The target is a bacterial BON domain-containing protein, possibly a single domain of a longer chain. The site combines one face of a helix, carrying both charged residues and small alanines, with a partly hydrophobic loop near the N-terminus.

Target sequence: MNSEIRMIAPFENESEVVKVDGLTVENRTDRVSIYGSVDLTLDRAGLLAARALKANVDAIVDSMEQRKDLPERIQLAPGKTVDNPFGSESN

The binder is a nanobody, with this starting sequence: EVQLVESGGGVVQPGGSLRLSCVASRIDFELNNMAWYRQTPGNQRDWLATIAVDSSGAYADSVKGRFTVSRDNAKNTVYLQMNSLRPEDTALYYCRDLTGKYWGQGTLVTVSS

The predicted pose of the binder on its target:
Amino acid sequence: MNSEIRMIAPFENESEVVKVDGLTVENRTDRVSIYGSVDLTLDRAGLLAARALKANVDAIVDSMEQRKDLPERIQLAPGKTVDNPFGSESN
Amino acid sequence: EVQLVESGGGVVQPGGSLRLSCVASRIDFELNNMAWYRQTPGNQRDWLATIAVDSSGAYADSVKGRFTVSRDNAKNTVYLQMNSLRPEDTALYYCRDLTGKYWGQGTLVTVSS
Repeated sequence: MNSEIRMIAPFENESEVVKVDGLTVENRTDRVSIYGSVDLTLDRAGLLAARALKANVDAIVDSMEQRKDLPERIQLAPGKTVDNPFGSESN
Repeated sequence: EVQLVESGGGVVQPGGSLRLSCVASRIDFELNNMAWYRQTPGNQRDWLATIAVDSSGAYADSVKGRFTVSRDNAKNTVYLQMNSLRPEDTALYYCRDLTGKYWGQGTLVTVSS
């Protein structure tokens, strides 16, 4: 079995999780979370990990750069009115 | 400078197939991650697929299972095999070099009965 680069589809779903050695890449529609650690050693194994990381970061950056309506900042904290059933038709 | 030339577009019936090609004029094509996008009039370009340097692919949910991205590094070419085409796949299709900032002119795909 060949090792293959595993990539998320950035910002397309809330469910994808891939690992790059010690890093975890978690997809969401409003963010991608990357956490953990990796040593990118100067050998073939390190190069493969670096290539996997690069593929995910390239895809993330490209997705963000192609958005015409990219805001300066988003609010990540949940709103206080999470159970407003009568507000569903605010449009 | 990188030039990207898409081809293979055309008119097909629903349920049909097309294979798009994108030829890149770069000496280090094998080092670049590549992507396919499509665009309908008045809308932003939509990401469809990314292909990594080892030919691993990732896909948008709207095309997963129907489209396959592949590459031939000897020919500096990326392919998009499109199966089970639907009228909503009608669009101008572009390839993109994720390392650079280049787009091609696009190739038109029309799916109509």

Numbering runs sequentially along each chain rather than following an antibody scheme. At the start, the binder's CDR2 lies along target I5 and M7 in the loop, while its N33, Y37, R96 and L98 meet the acidic target residues D58 and D62 on the helix. All structures and outcomes here come from computational prediction, not measurement. Each candidate is compared with the template, the best design so far, and all substitutions are in the binder.

We begin with D54K in CDR2, where the aspartate rests against target I5 and hydrogen-bonds to its backbone. The modelled interface deteriorates sharply, and the candidate cannot be placed reliably on the target. A short carboxylate is well suited to accepting a hydrogen bond from a backbone amide, which lysine cannot do, and that probably accounts for the loss.

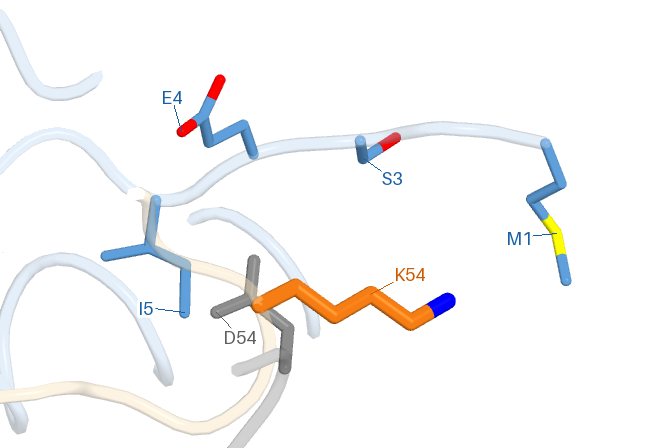
D54K beside target M1, S3, E4 and I5, with the old side chain gray, the new one orange and target residues blue. Here and below, any dashes link polar atoms that lie close in one sampled model; the discussion ignores those that don't recur across predictions.

A52Y/R96H alters both halves of the interface. A52 in CDR2 nestles against target I5 and M7, and R96 in CDR3 forms a salt bridge with target D62. The result is a severe deterioration, with no dependable binding mode predicted. Tyrosine may be too large for the space, and histidine is shorter than arginine and mostly uncharged, but this pair cannot separate the two effects.

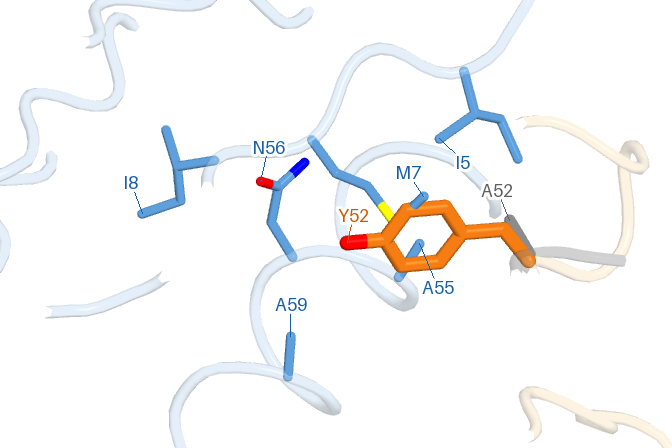
A52Y laid onto the template's pose, with target I5, M7, I8, A55, N56 and A59.

S55G/S56G removes two neighbouring CDR2 side chains. S55 has no lasting contact, while S56 touches target I5 and hydrogen-bonds to its backbone. The modelled interface improves, and this becomes the template. G55 only brushes target S3, but the backbone of G56 hydrogen-bonds to it. Binder D54 also gains hydrogen bonds to target S3 and the E4 backbone. Glycine's conformational freedom plausibly lets the turn fit the target loop more closely, though neither substitution can take the credit alone.

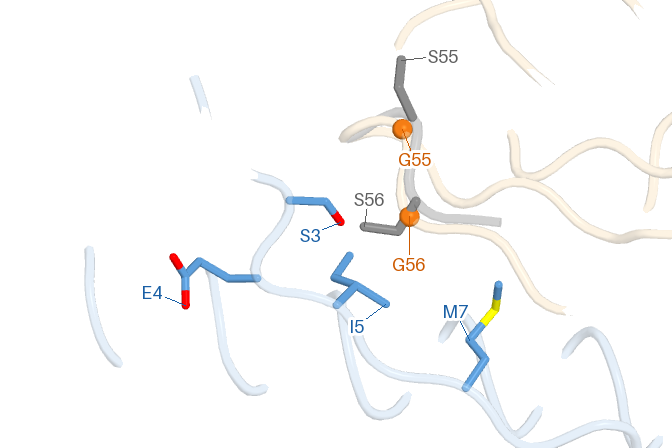
S55G/S56G next to target S3, E4, I5 and M7.

V53A/Y59F trims two CDR2 residues at the margin: V53 grazes target I5 and R51, and Y59 grazes target A9. The modelled interface deteriorates badly, leaving the binder's position uncertain. Such faint contacts do not explain so large an effect, although either side chain might help support the shape of CDR2.

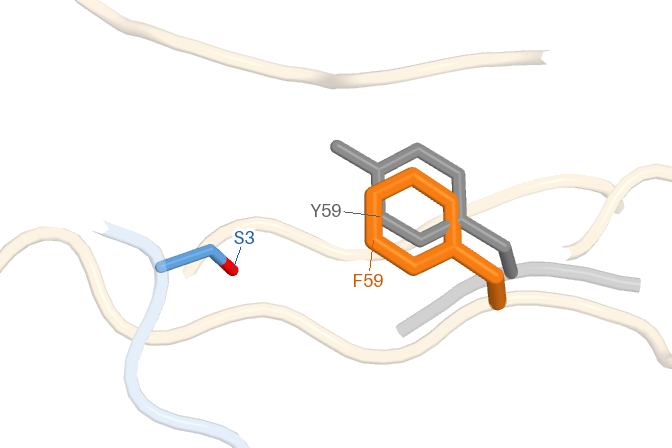
Y59F, shown with target S3.

Y59L changes only the tyrosine, with its glancing contact to target A9. The modelled interface holds about level, and the template stays as it is. Leucine still skims A9. Binder W47 and T50 pick up target P10 and A59, respectively, while binder D54 trades its hydrogen bonds to target S3 and E4 for simple contact with E4. The tyrosine seems dispensable, which casts suspicion on V53A in the previous pair without proving it responsible.

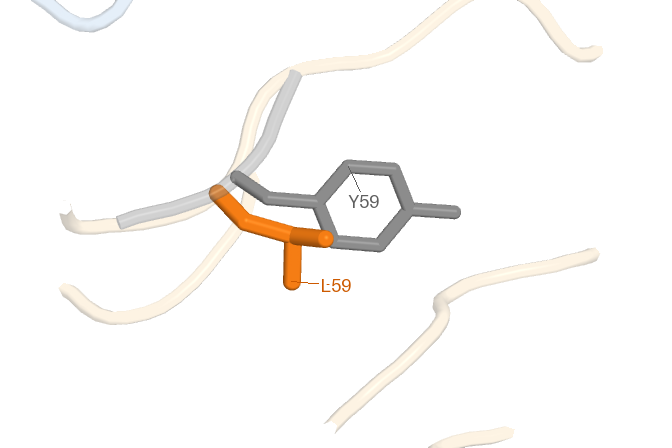
Y59L, with no target residue close enough to be drawn.

A52F puts an aromatic ring in place of the methyl group that sits against target I5 and M7. A steep deterioration follows, and the model finds no convincing arrangement for the complex. Phenylalanine suits these neighbours chemically, so size is the likely problem. Crowding here could also have been enough to undo the earlier tyrosine candidate.

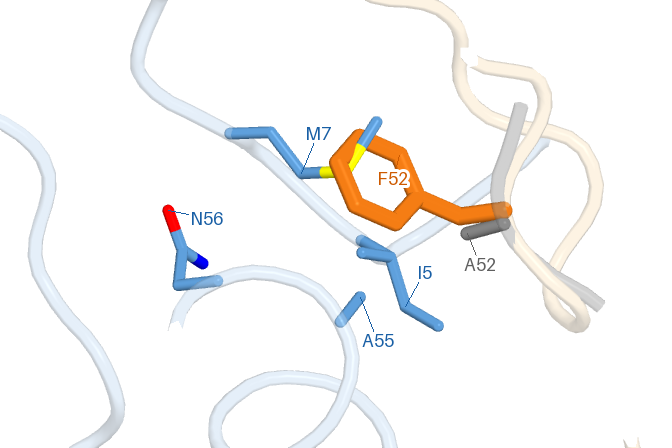
A52F laid onto the template's pose, among target I5, M7, A55 and N56.

In L31F/V53T, the CDR1 leucine lightly touches target K54, and the CDR2 valine lightly touches target I5 and R51. Here the modelled interface improves, and both substitutions enter the template. F31 skims target R51 and K54, T53 skims I5, and binder T99 in CDR3 gains a hydrogen bond to target D58. Threonine keeps valine's branched shape while adding polarity. The direct contacts remain faint, so the benefit may be a small repositioning that neither substitution can claim separately.

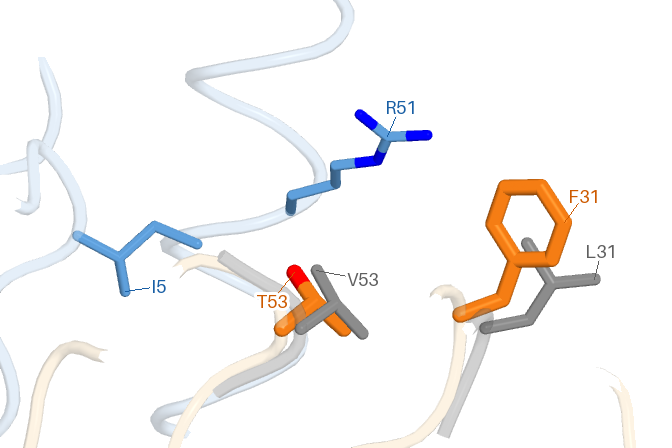
L31F/V53T near target I5 and R51.

G56A/L98V adds a methyl group to the glycine whose backbone bonds to target S3, and shortens the CDR3 leucine lying against target D58 and D62. The modelled interface deteriorates greatly, with no trustworthy placement of the binder. Alanine may restrict the turn, valine may fall short of the helix, or both may contribute.

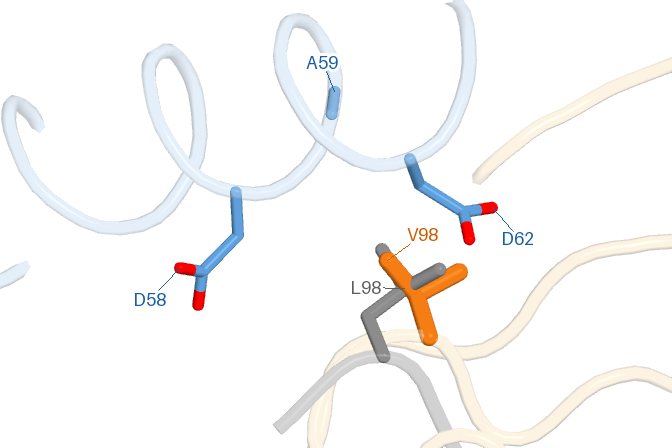
L98V facing target D58, A59 and D62.

D54E keeps the charge but lengthens the side chain by one methylene. In the template, the aspartate lies against target S3 and I5 and hydrogen-bonds to S3 and the backbone of E4 and I5. The deterioration is large. Glutamate still touches I5 and forms a salt bridge with target R51, but the hydrogen bonds to the loop are gone. Taken with the lysine result, this suggests that the position needs an acceptor of just the right reach, and that a new ion pair is poor compensation.

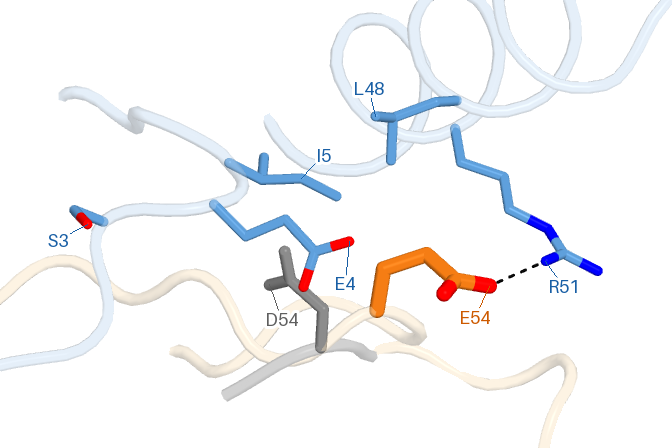
D54E with target S3, E4, I5, L48 and R51.

N33S/D54E combines that change to the loop-binding aspartate with one in CDR1, where N33 touches target A55 and hydrogen-bonds to target D58. Again the modelled interface deteriorates heavily, and no reliable complex emerges. Serine may be too short to reach D58, but D54E is already damaging alone, so we learn little about position 33.

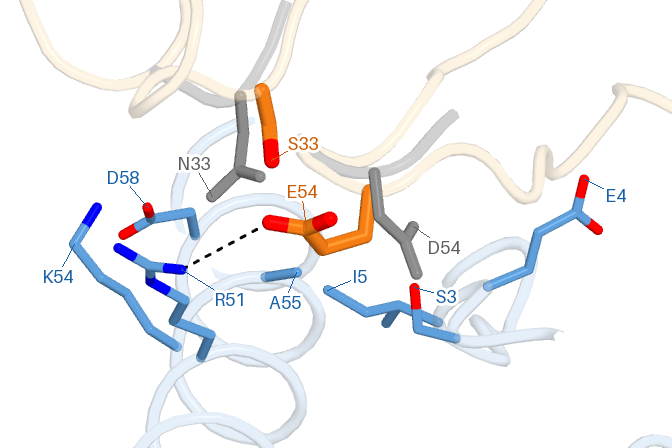
N33S/D54E with target S3, E4, I5, R51, K54, A55 and D58.

D54K/R96H replaces both the aspartate bonded to the target loop and the arginine paired with target D62. The modelled interface suffers a major deterioration. The lysine lies against target I5 and L48 without hydrogen-bonding to the loop, and the histidine makes a hydrogen bond to D62 in place of the salt bridge. Both anchors appear weakened, although the earlier D54K result suggests that lysine could be sufficient.

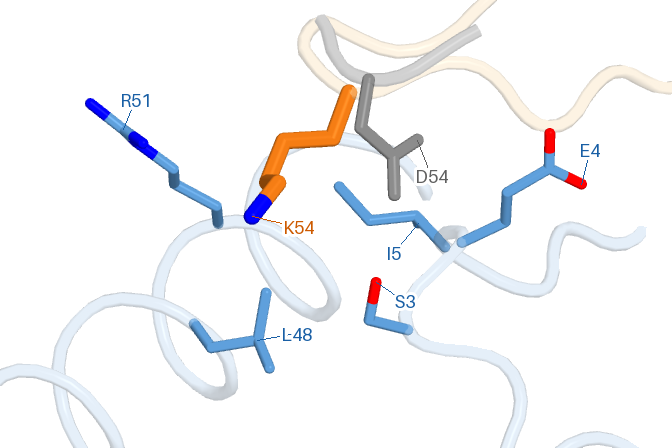
D54K with target S3, E4, I5, L48 and R51.

F31R/R96F exchanges the phenylalanine that brushes target R51 and K54, along with the arginine that bridges to target D62. This brings a pronounced deterioration. R31 just reaches target K54, and F96 rests on D62 with no charge to offer it. Hydrogen bonds from binder Q44 to the target K68 backbone and from binder T99 to target D58 also disappear. Losing the salt bridge is a plausible cause, but an arginine near the basic end of the helix may hurt too.

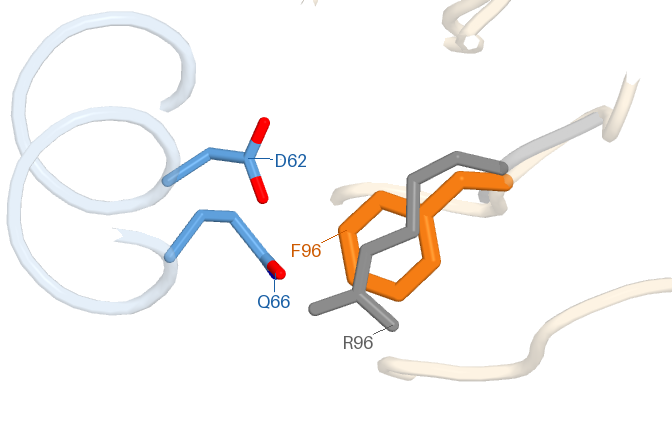
R96F beside target D62 and Q66.

T99Y/K101R concerns CDR3, where T99 hydrogen-bonds to target K54 and D58, and K101 forms a salt bridge with target E65. The modelled interface deteriorates drastically, and the binder's placement becomes doubtful. Arginine preserves the charge, whereas tyrosine carries its hydroxyl much farther out than threonine does. That makes T99Y the likelier culprit, though it is not tested alone.

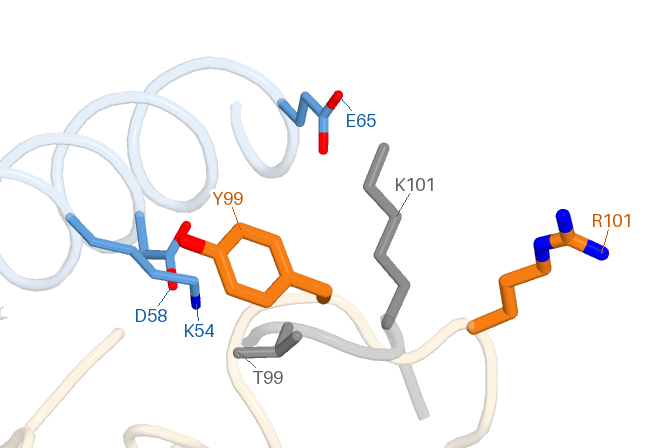
T99Y/K101R laid onto the template's pose, with target K54, D58 and E65.

N33L/L98Y changes two residues that share target D58. N33 hydrogen-bonds to it and touches target A55, while L98 lies across it and target D62. The outcome is another large deterioration, without a credible binding geometry. Leucine cannot supply asparagine's hydrogen bond, and tyrosine may crowd the helix, so either could be responsible.

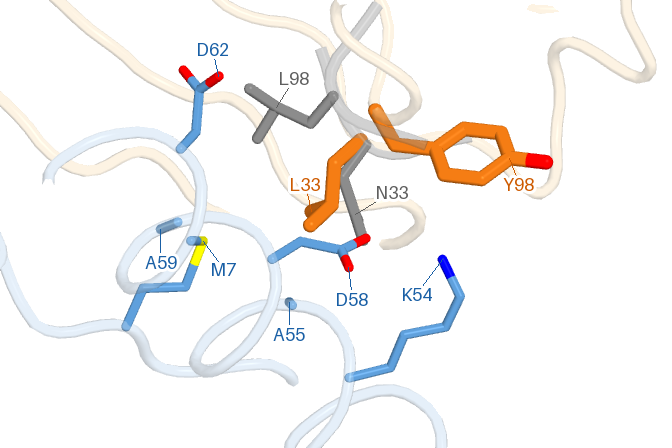
N33L/L98Y laid onto the template's pose, with target M7, K54, A55, D58, A59 and D62.

L98I moves the branch point of the side chain lying against target D58 and D62, without changing its size. The modelled interface improves, and the substitution is carried forward. Isoleucine keeps those contacts and adds target A59, although binder Q44 loses its hydrogen bond to the target K68 backbone. Its shape probably fits the shallow hollow that the alanine leaves between the aspartates.

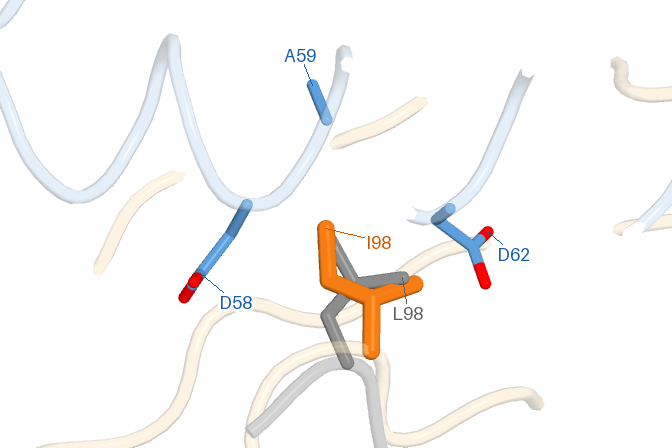
L98I against target D58, A59 and D62.

R96M/I98V replaces the arginine paired with target D62 and the isoleucine covering target D58, A59 and D62. The modelled interface deteriorates markedly, and the prediction offers no secure position for the binder. Methionine is long but uncharged, and valine keeps isoleucine's branching with less reach. Lost charge pairing and poorer packing are both reasonable explanations.

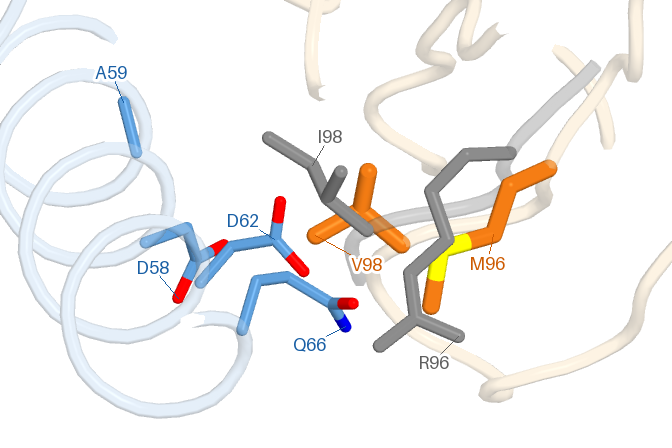
R96M/I98V with target D58, A59, D62 and Q66.

The best design overall carries L31F/V53T/S55G/S56G/L98I. Its modelled interface is greatly improved over the start, although the prediction itself is only moderately confident.

Final sequence: EVQLVESGGGVVQPGGSLRLSCVASRIDFEFNNMAWYRQTPGNQRDWLATIATDGGGAYADSVKGRFTVSRDNAKNTVYLQMNSLRPEDTALYYCRDITGKYWGQGTLVTVSS

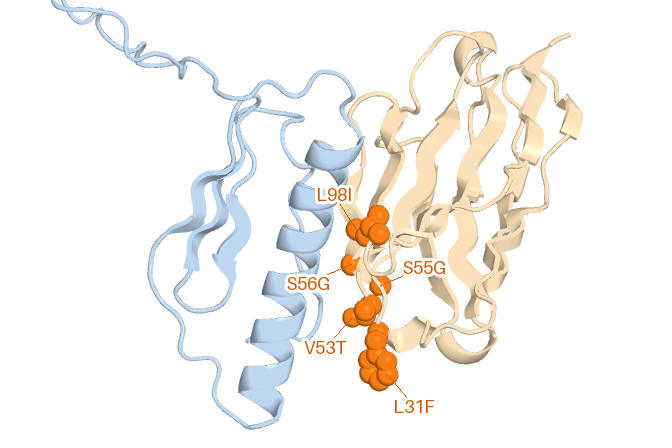
The final complex, with the target pale blue, the binder pale orange and the side chains that differ from the start as orange spheres.

Along the target loop, the predictions favor a compact CDR2. The binder needs a small residue at 52, where T50, A52 and A58 gather around target M7, and an aspartate at 54 to hydrogen-bond to the target I5 backbone. Glycines at 55 and 56 help as a pair, as do F31 and T53 at the rim. Aromatic bulk at 52 and longer side chains at 54, even acidic ones, are best avoided. Binder W47 covers target A9 and E12, while binder position 59 tolerates leucine.

On the helix, the predictions favor isoleucine at binder 98 over target A59, surrounded by polar partners for the target's acids: N33 and T99 for D58, Y37 and R96 for D62, and K101 for E65. Every candidate that replaces N33, R96, T99 or K101, or puts valine or tyrosine at 98, fares much worse, though always alongside a second substitution. The cautious course is to keep those polar partners and refine the shape of the side chains between them without adding bulk.